The target is a HicB family antitoxin of a type II toxin-antitoxin system from Alphaproteobacteria.

Target sequence: MTIRYHVTVSRLGDEWRAVCPALRRHGADIGGETREEALTHIDNAIQMILAQMQTDGIPPPPDETVPDSVVLTFAAEGEAE

Starting antibody Fv, with each chain numbered sequentially: VH: QVQLVQSGAEVKKPGASVKVSCKASGYTINDSIINWVRQAPGQGLEWMGLINAKYRFTNYAQKLQGRVTMTTDTSTSTAYMELRSLRSDDTAVYYCARPSFFSENNYWGQGTLVTVSS VL: DIQMTQSPSSLSASVGDRVTITCKASQNIEDALGWYQQKPGKAPKRLIYSANSLQSGVPSRFSGSGSGTEFTLTISNLQPEDFATYYCQQIEVIRPTFGQGTKLEIK

Predicted complex (target, then binder):
């Protein structure tokens, strides 16, 4: 089973900002020096947020679709590598 | 019941390294983030970094990049923080903590005093 | 990084008083804020999570409020055991940060 979230990635001055609207209040608003780095950072951040939600017994929130975004996919129960 | 028990106080000379342990009981350390926070005498709390063993993810405070390594041993439910090239201003109490962001299950170790003196 | 600014840096009050400590975030953190109490020689103890949710075993004279960028810890009917330093923390999963602390001294 997989979980999908939309993420926006945009320029913020000389840096890049990635935001996952569904998880923004949990820390899914993170920067990078390049677009690729910001995407890597938010992918890792979302993985950590989902892991903490599982530990705390809280289901992940539903995705929030936004224009001009990419979709990141995450393993849920039962998915390996 | 969840507990975080840290290793004992240490006295070090400048230039040495210290490795503080944090043993978790009552849960599997692999399933959570462990934060490390330090506090110099008379100062506020300073976040040092975090680790999650399941995803092999670490994130360190920028001022400590290159000097700190955080690891886990899941077979013993123990997290480690190693700080290298110690200076006198690294004298502090070092805490491990299991954060909770969505529930009240927030836990802190008892602290480990590390004194760096010549 | 999100900067957390507490005010005041210190205050003195009498037993029975009501005191208010504020915390301001450099950007919107919604309700992702915790309040900690620390007594000398002890690990910090979290009093409040999610801005206004009280930890079990914490007296009801402690309360939290606020959202977005401004947050308040209120201690009513101040008791001698409330002498401590108080910290707010934004509770981002991957990079939490603390306010600089507020020292509460009891006259």
């Amino acid at each position: 089973m997989t979980i999908r979230y939309h993420v926006t990635v945009s320029r913020l001055g000389d840096e890049w900002r990635a935001v996952c609207p569904a998880l923004r209040r949990h820390g899914a608003d993170i920067g990078g020096e390049t677009r690729e780095e910001a995407l890597t950072h938010i992918d890792n951040a979302i993985q950590m947020i989902l892991a903490q939600m599982q530990t705390d017994g809280i289901p992940p929130p539903p995705d929030e679709t936004v224009p001009d975004s990419v979709v990141l996919t995450f393993a849920a129960e039962g998915e390996a590598e | 019941q969840v507990q975080l028990v840290q290793s004992g106080a240490e006295v070090k000379k400048p230039g040495a390294s210290v490795k503080v342990s944090c043993k978790a009981s009552g849960y599997t350390i692999n399933d959570s983030i462990i934060n490390w926070v330090r506090q110099a005498p008379g100062q506020g709390l300073e976040w040092m970094g975090l680790i999650n063993a399941k995803y092999r993810f670490t994130n360190y405070a920028q001022k400590l990049q290159g000097r700190v390594t955080m690891t886990t041993d899941t077979s013993t439910s123990t997290a480690y923080m190693e700080l290298r090239s110690l200076r006198s201003d690294d004298t502090a109490v070092y805490y491990c903590a299991r954060p909770s962001f969505f529930s009240e299950n927030n836990y802190w170790g008892q602290g480990t005093l590390v004194t760096v003196s010549s | 990084d999100i900067q957390m600014t507490q005010s005041p840096s210190s205050l003195s009050a009498s037993v029975g008083d009501r005191v208010t400590i504020t915390c301001k975030a450099s950007q919107n953190i919604e309700d992702a804020l915790g309040w900690y109490q620390q007594k000398p020689g002890k690990a910090p103890k979290r009093l409040i999570y999610s801005a206004n949710s009280l930890q079990s075993g914490v007296p009801s004279r402690f309360s939290g409020s606020g959202s977005g960028t401004e947050f308040t810890l209120t201690i009513s009917n101040l008791q001698p055991e409330d002498f401590a330093t108080y910290y707010c923390q934004q509770i981002e999963v991957i990079r939490p940060t603390f306010g600089q602390g507020t020292k509460l001294e009891i006259k």

All structures and binding effects described here are inferred by computation, not measured.

What happens when heavy Y55I in CDR-H2 and heavy F102M in CDR-H3 replace two aromatic rings? The pair is predicted to weaken binding, so the starting design remains the parent sequence on which variants are built. Neither design can be placed reliably on the target, which leaves no contacts to explain the difference.

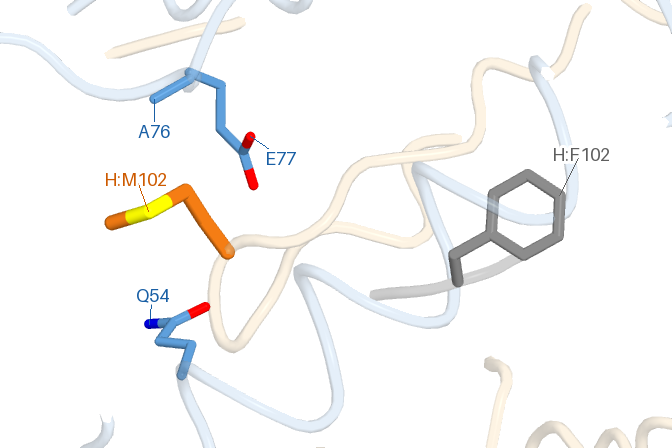
Heavy F102M is overlaid near target Q54, A76 and E77, with the old side chain gray, the new one orange and target residues blue. Each close-up shows one of several predicted models, with close polar atoms joined by dashes; some don't hold up in repeat predictions, and the text doesn't count them.

How does the antibody respond to heavy S32A in CDR-H1, heavy R98A in CDR-H3 and light E92K in CDR-L3? This variant is inferior by the score and is dropped. It removes a hydroxyl, deletes a positive charge and reverses a negative one, but with the binding geometry uncertain, the cost cannot be assigned.

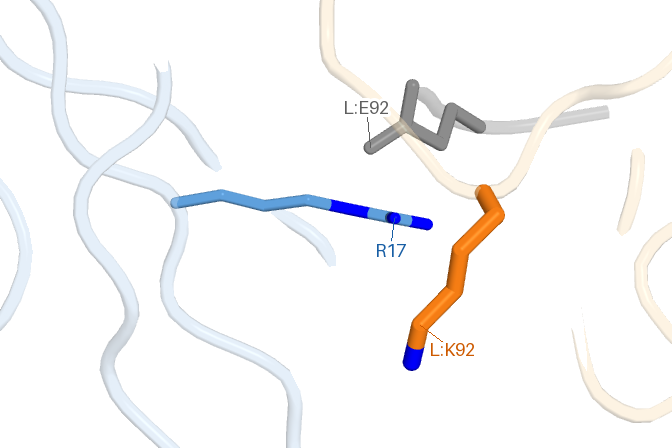
Light E92K is shown in an overlay beside target R17.

Does it help to combine heavy S100G in CDR-H3 with light I94T in CDR-L3? The combination comes out behind in the prediction, and the parent sequence stands. Glycine allows more backbone freedom and threonine offers less hydrophobic surface than isoleucine, though no dependable complex shows whether either matters.

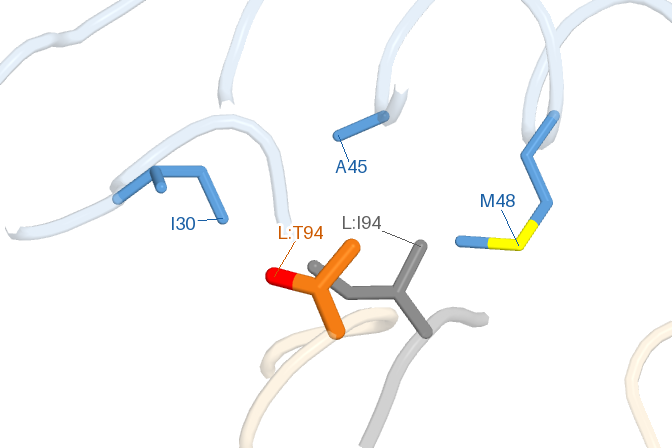
Light I94T appears with target I30, A45 and M48.

What about a shift toward positive charge, through heavy D31N in CDR-H1 and light N28K in CDR-L1? It is computed to be unfavorable and is not kept. An acid becomes an amide and an amide becomes a base, while the antibody's position on the target stays unresolved.

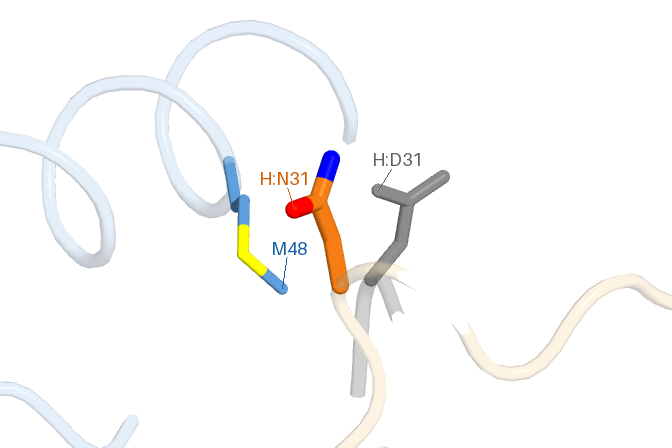
An overlay shows heavy D31N next to target M48.

What do two glycines, heavy S32G and heavy S100G, do for CDR-H1 and CDR-H3? They are predicted to weaken binding, so both serines stay. Looser loops may be costlier to order, but that is only a general inference, since there is no trustworthy interface to inspect.

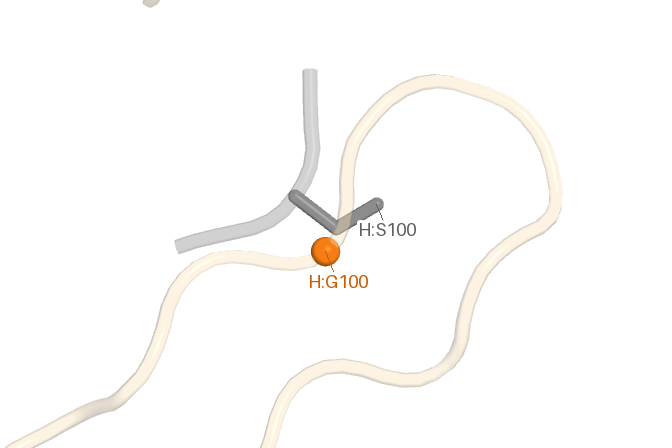
Heavy S100G is overlaid, with no target residue close enough to draw.

How does a variant fare with heavy D31Y, heavy F57L in CDR-H2 and light E92L? By the score it is inferior, and it is set aside. Two acids give way to more hydrophobic residues and a ring becomes a branched chain. The modelled placement is too uncertain to supply a reason.

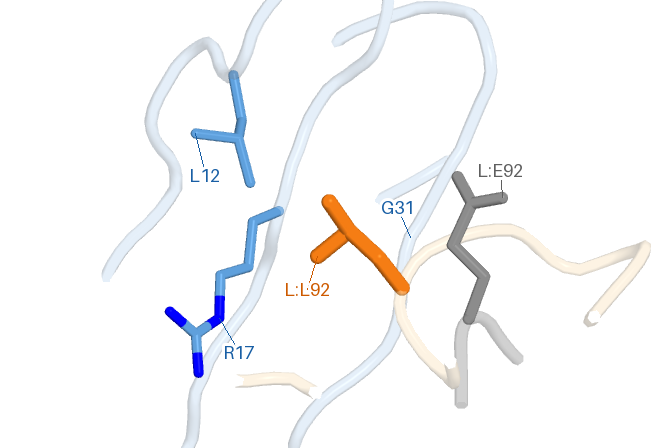
Light E92L is overlaid among target L12, R17 and G31.

What follows from trimming side chains with heavy D31G and, in CDR-H3, heavy F101I and F102V? The prediction puts this variant behind the parent sequence, which is retained. Adjacent phenylalanines become smaller, beta-branched residues and an acid disappears, but no reliable contacts account for the outcome.

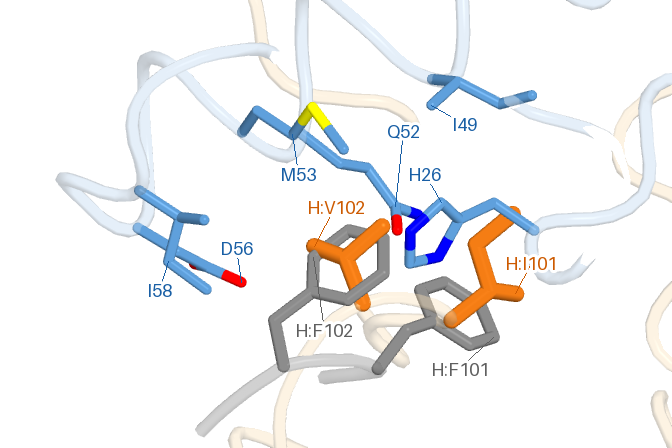
Heavy F101I and F102V are shown with target H26, I49, Q52, M53, D56 and I58.

What is the effect of heavy N52H in CDR-H2, heavy E104D in CDR-H3 and light E92N? Together they are predicted to strengthen binding, and this variant becomes the parent sequence. The antibody now takes a well-defined position on the target. Heavy H52 rests against target M48, a helix residue whose flexible, nonpolar side chain suits the face of a ring. Light N92 grazes target H26 and G27, while heavy D104 makes no lasting contact.

The histidine may supply useful packing, and removing the charge at light 92 may ease the approach of CDR-L3. Because the substitutions arrive together, none can take the credit alone.

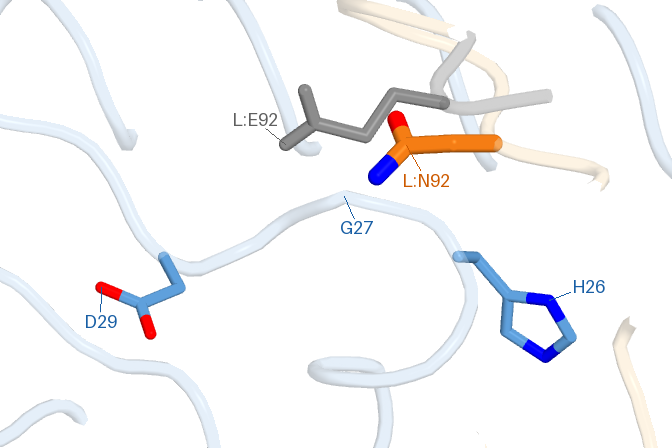
Light E92N is drawn with target H26, G27 and D29.

Where do heavy F102P and light N92Y take this new parent sequence? They come out far behind in the prediction and are discarded. In the parent, heavy F102 lies against target H26, M53, D56 and I58 and makes a backbone hydrogen bond to target D56, whereas light N92 only skims the surface. The variant has no dependable placement.

Proline removes the aromatic ring, restricts the backbone and lacks an amide hydrogen, any of which could disturb this patch. A bulky tyrosine at light 92 may add to the trouble.

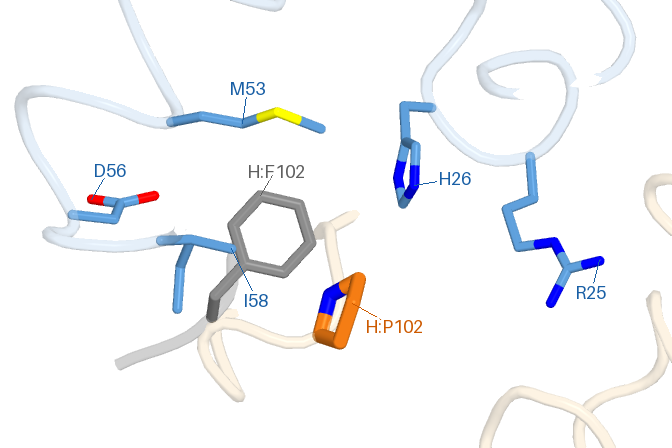
Heavy F102P appears among target R25, H26, M53, D56 and I58.

How do heavy S100K, heavy F102I and light I94Y work together? The set is computed to be strongly unfavorable, leaving the parent sequence unchanged. Beforehand, heavy S100 brushes target D56, heavy F102 covers the patch around target I58, and light I94 fits against target G27, A45 and M48. Afterward, the complex is no longer well defined.

Lysine might seem a good partner for the nearby aspartate, but any benefit is invisible here. Tyrosine may be too large for the spot that light I94 fills, and isoleucine may replace the flat ring at heavy 102 poorly.

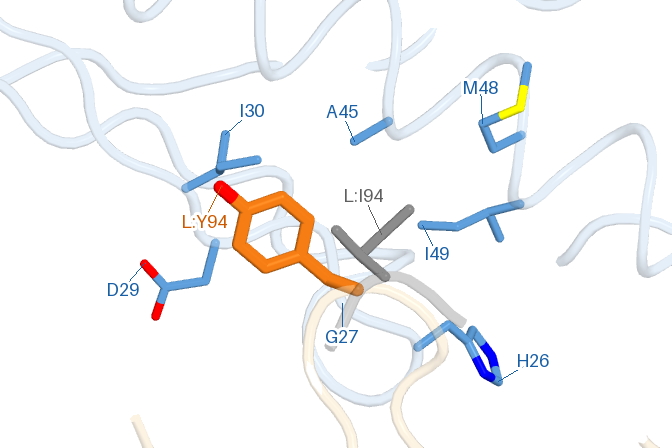
Light I94Y is overlaid near target H26, G27, D29, I30, A45, M48 and I49.

Do modest substitutions such as heavy T28N in CDR-H1 and light E30D in CDR-L1 make a difference? The variant is superior by the score, and both are carried forward. Heavy 28 has no persistent target contact in either form. Light E30 forms a salt bridge with target R25, while the shorter D30 pairs with target R24 and still leans on R25. Light N28 also gains a backbone hydrogen bond to target R24.

Shortening the acid keeps its charge but changes its reach, apparently letting the loop engage both arginines. That is the likelier explanation, although the heavy substitution is not tested separately.

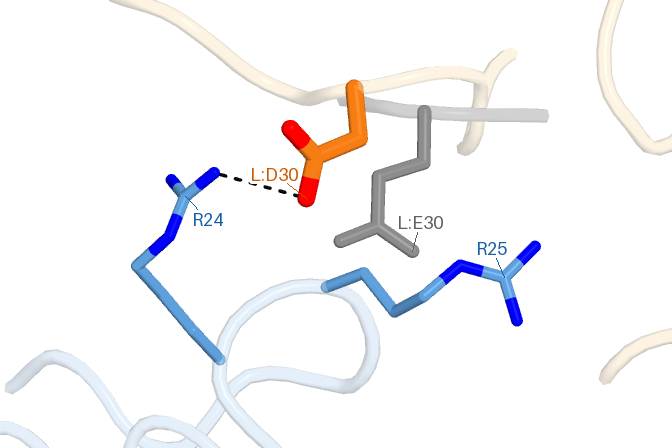
Light E30D is shown beside target R24 and R25.

What comes of heavy F57I in CDR-H2 with heavy S103P in CDR-H3? Binding is predicted to weaken sharply, so neither is adopted. The parent's heavy F57 presses against target N44 and M48, and heavy S103 lightly meets target D56. The variant cannot be positioned with confidence. Isoleucine may fail to span that turn of helix as the ring does, or proline may bend CDR-H3 right beside its phenylalanines.

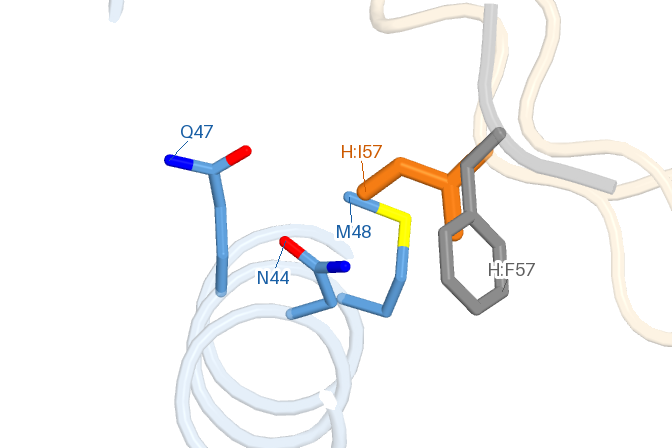
An overlay places heavy F57I with target N44, Q47 and M48.

How do heavy S100G and light I94T behave in this background, joined by light D30E? They are far inferior by the score, and the parent sequence holds. With no reliable placement for the variant, the light D30 salt bridge to target R24, the light I94 packing against target A45 and M48, and the faint contact of heavy S100 with target D56 can no longer be traced.

An earlier parent has a defined interface with light E30, so that reversal alone seems an unlikely cause. Suspicion falls more on the other two substitutions, which also fare poorly as a pair in the starting design.

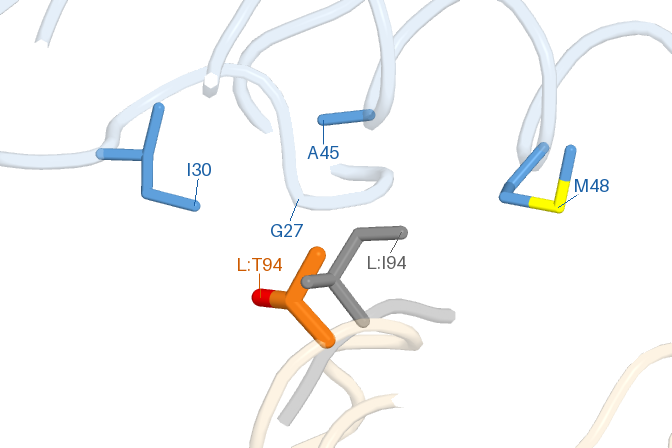
Light I94T is overlaid with target G27, I30, A45 and M48.

What if CDR-H3 takes heavy F102L and heavy S103D? The result is computed to be highly unfavorable and is rejected. In the current parent, heavy F102 contacts target H26 and I58, and heavy S103 sits at the edge of target D56. The variant loses a clear binding geometry. Leucine keeps hydrophobicity but not the ring's shape, and the new aspartate could repel target D56. The two effects cannot be separated.

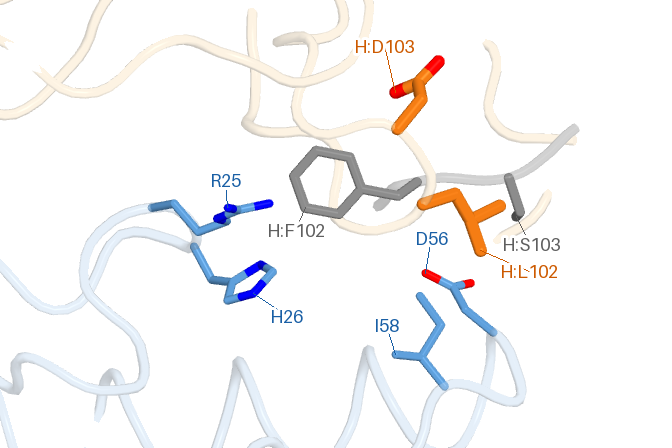
Heavy F102L and S103D appear with target R25, H26, D56 and I58.

How does the design respond to light N52S in CDR-L2 and light I91E in CDR-L3? It comes out far ahead in the prediction, and both substitutions join the parent sequence. Light 52 makes no sustained contact before or after. Light I91 just reaches target R25, and E91 makes similarly faint contact with target R25 and H26. Elsewhere, heavy F101 gains packing against target D56, while heavy F102 loses its packing against target H26.

These small shifts do not fully explain so large a gain. Glutamate may complement the positive charge around target R25, but it forms no modelled salt bridge, and an indirect contribution from light S52 remains possible.

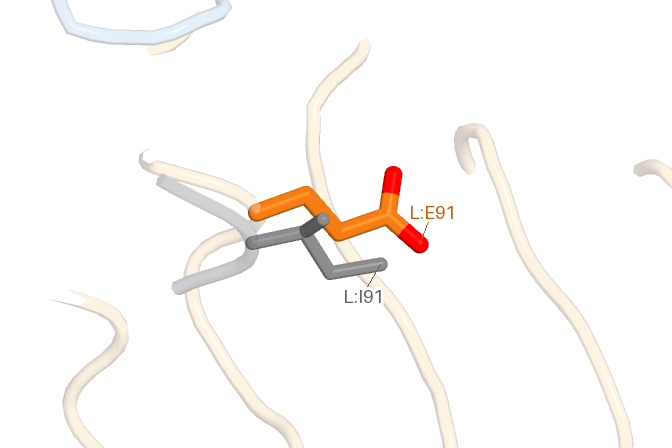
Light I91E is shown with no target residue near enough to draw.

What do two arginines bring, as heavy S100R and, in CDR-L3, light V93R? They are predicted to weaken binding greatly and are left out. In the parent, light V93 nestles against target I49 and shares a backbone-to-backbone hydrogen bond with target H26, while heavy S100 glances off target D56. No credible complex emerges for the variant.

Arginine could in principle keep that backbone bond, but its long, charged side chain probably suits neither target I49 nor the nearby target arginines. Crowding at heavy 100 may also contribute.

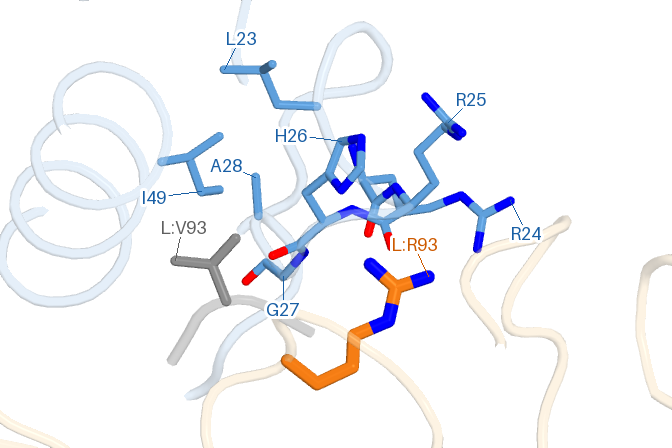
Light V93R is overlaid among target L23, R24, R25, H26, G27, A28 and I49.

What happens with light D31W in CDR-L1 and light E91K? The score marks this variant as greatly inferior, so both acids stay. Light D31 forms a salt bridge with target R25 in the parent, and light E91 lies close to the same arginine. The variant's placement is uncertain. Tryptophan cannot preserve the ion pair and lysine brings a like charge, which supports the inference that this region prefers acidic partners.

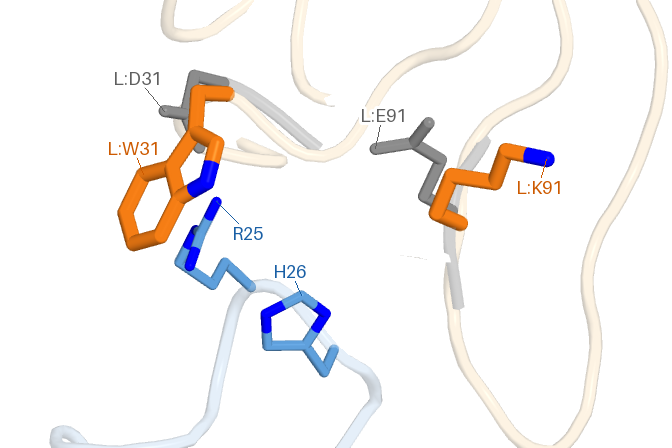
Light D31W and E91K are overlaid beside target R25 and H26.

What results from shrinking one hydrophobic residue and enlarging another, with heavy F57V and heavy F101W? The pair is computed to be strongly unfavorable and is not kept, although the complex remains well defined. Heavy V57 retains contact with target M48 but loses target N44. Heavy F101 reaches target H26, Q52, M53, D56 and I58, with a backbone hydrogen bond to D56, whereas W101 packs only against target Q52.

Heavy S100 gains a hydrogen bond to target D56, and heavy F102 picks up target H26 and M53, evidently without making up the loss. Tryptophan seems to fit the phenylalanine's site poorly, though valine's shorter reach may share the blame.

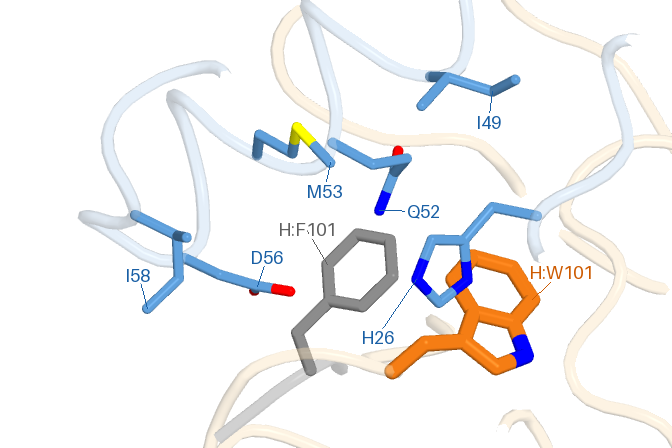
Heavy F101W is drawn with target H26, I49, Q52, M53, D56 and I58.

The best design overall carries heavy T28N, N52H and E104D with light E30D, N52S, I91E and E92N. It comes out far ahead of the starting design in the prediction and has a confidently modelled interface.

Final sequence: VH: QVQLVQSGAEVKKPGASVKVSCKASGYNINDSIINWVRQAPGQGLEWMGLIHAKYRFTNYAQKLQGRVTMTTDTSTSTAYMELRSLRSDDTAVYYCARPSFFSDNNYWGQGTLVTVSS VL: DIQMTQSPSSLSASVGDRVTITCKASQNIDDALGWYQQKPGKAPKRLIYSASSLQSGVPSRFSGSGSGTEFTLTISNLQPEDFATYYCQQENVIRPTFGQGTKLEIK

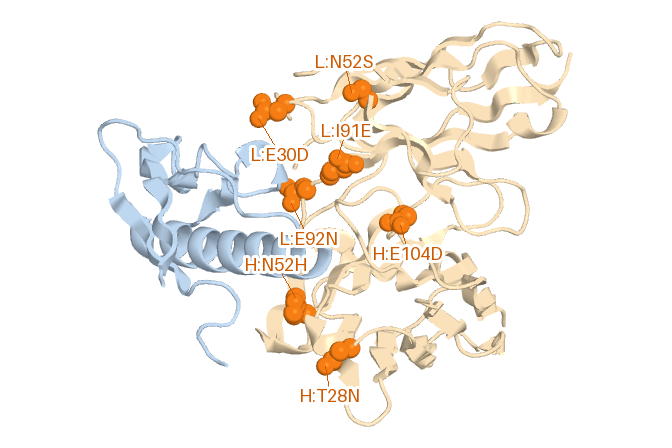
The whole final complex shows the target in pale blue and the binder in pale orange, with side chains that differ from the start as orange spheres.

Against this target, the predictions favor acidic light-chain residues facing target R24 and R25. Light D30 and D31 make the salt bridges, light N28 adds a backbone hydrogen bond, the small light A32 rests on target R25, and light E91 lies nearby. Next to this charged patch, they favor compact hydrophobic residues: light V93 against target I49, with its backbone bonded to target H26, and light I94 against target A45 and M48.

On the heavy chain, the predictions favor rings. Heavy H52, Y55 and F57 gather around target M48, while heavy F101 and F102 cover the end of that helix and the loop through target I58. Hydrogen bonds from heavy D31 to target T55, and from heavy S32 and I33 to target Q52, complete the interface.

The warnings all come from combined substitutions, so each is tentative for any single position. The predictions disfavor replacing the phenylalanines at heavy 57, 101 and 102, introducing proline at heavy 102 or 103, and exchanging heavy S100 for glycine or a long basic residue. They also argue against threonine or tyrosine at light 94, an acid at heavy 103 beside target D56, and positive charge near the target's paired arginines.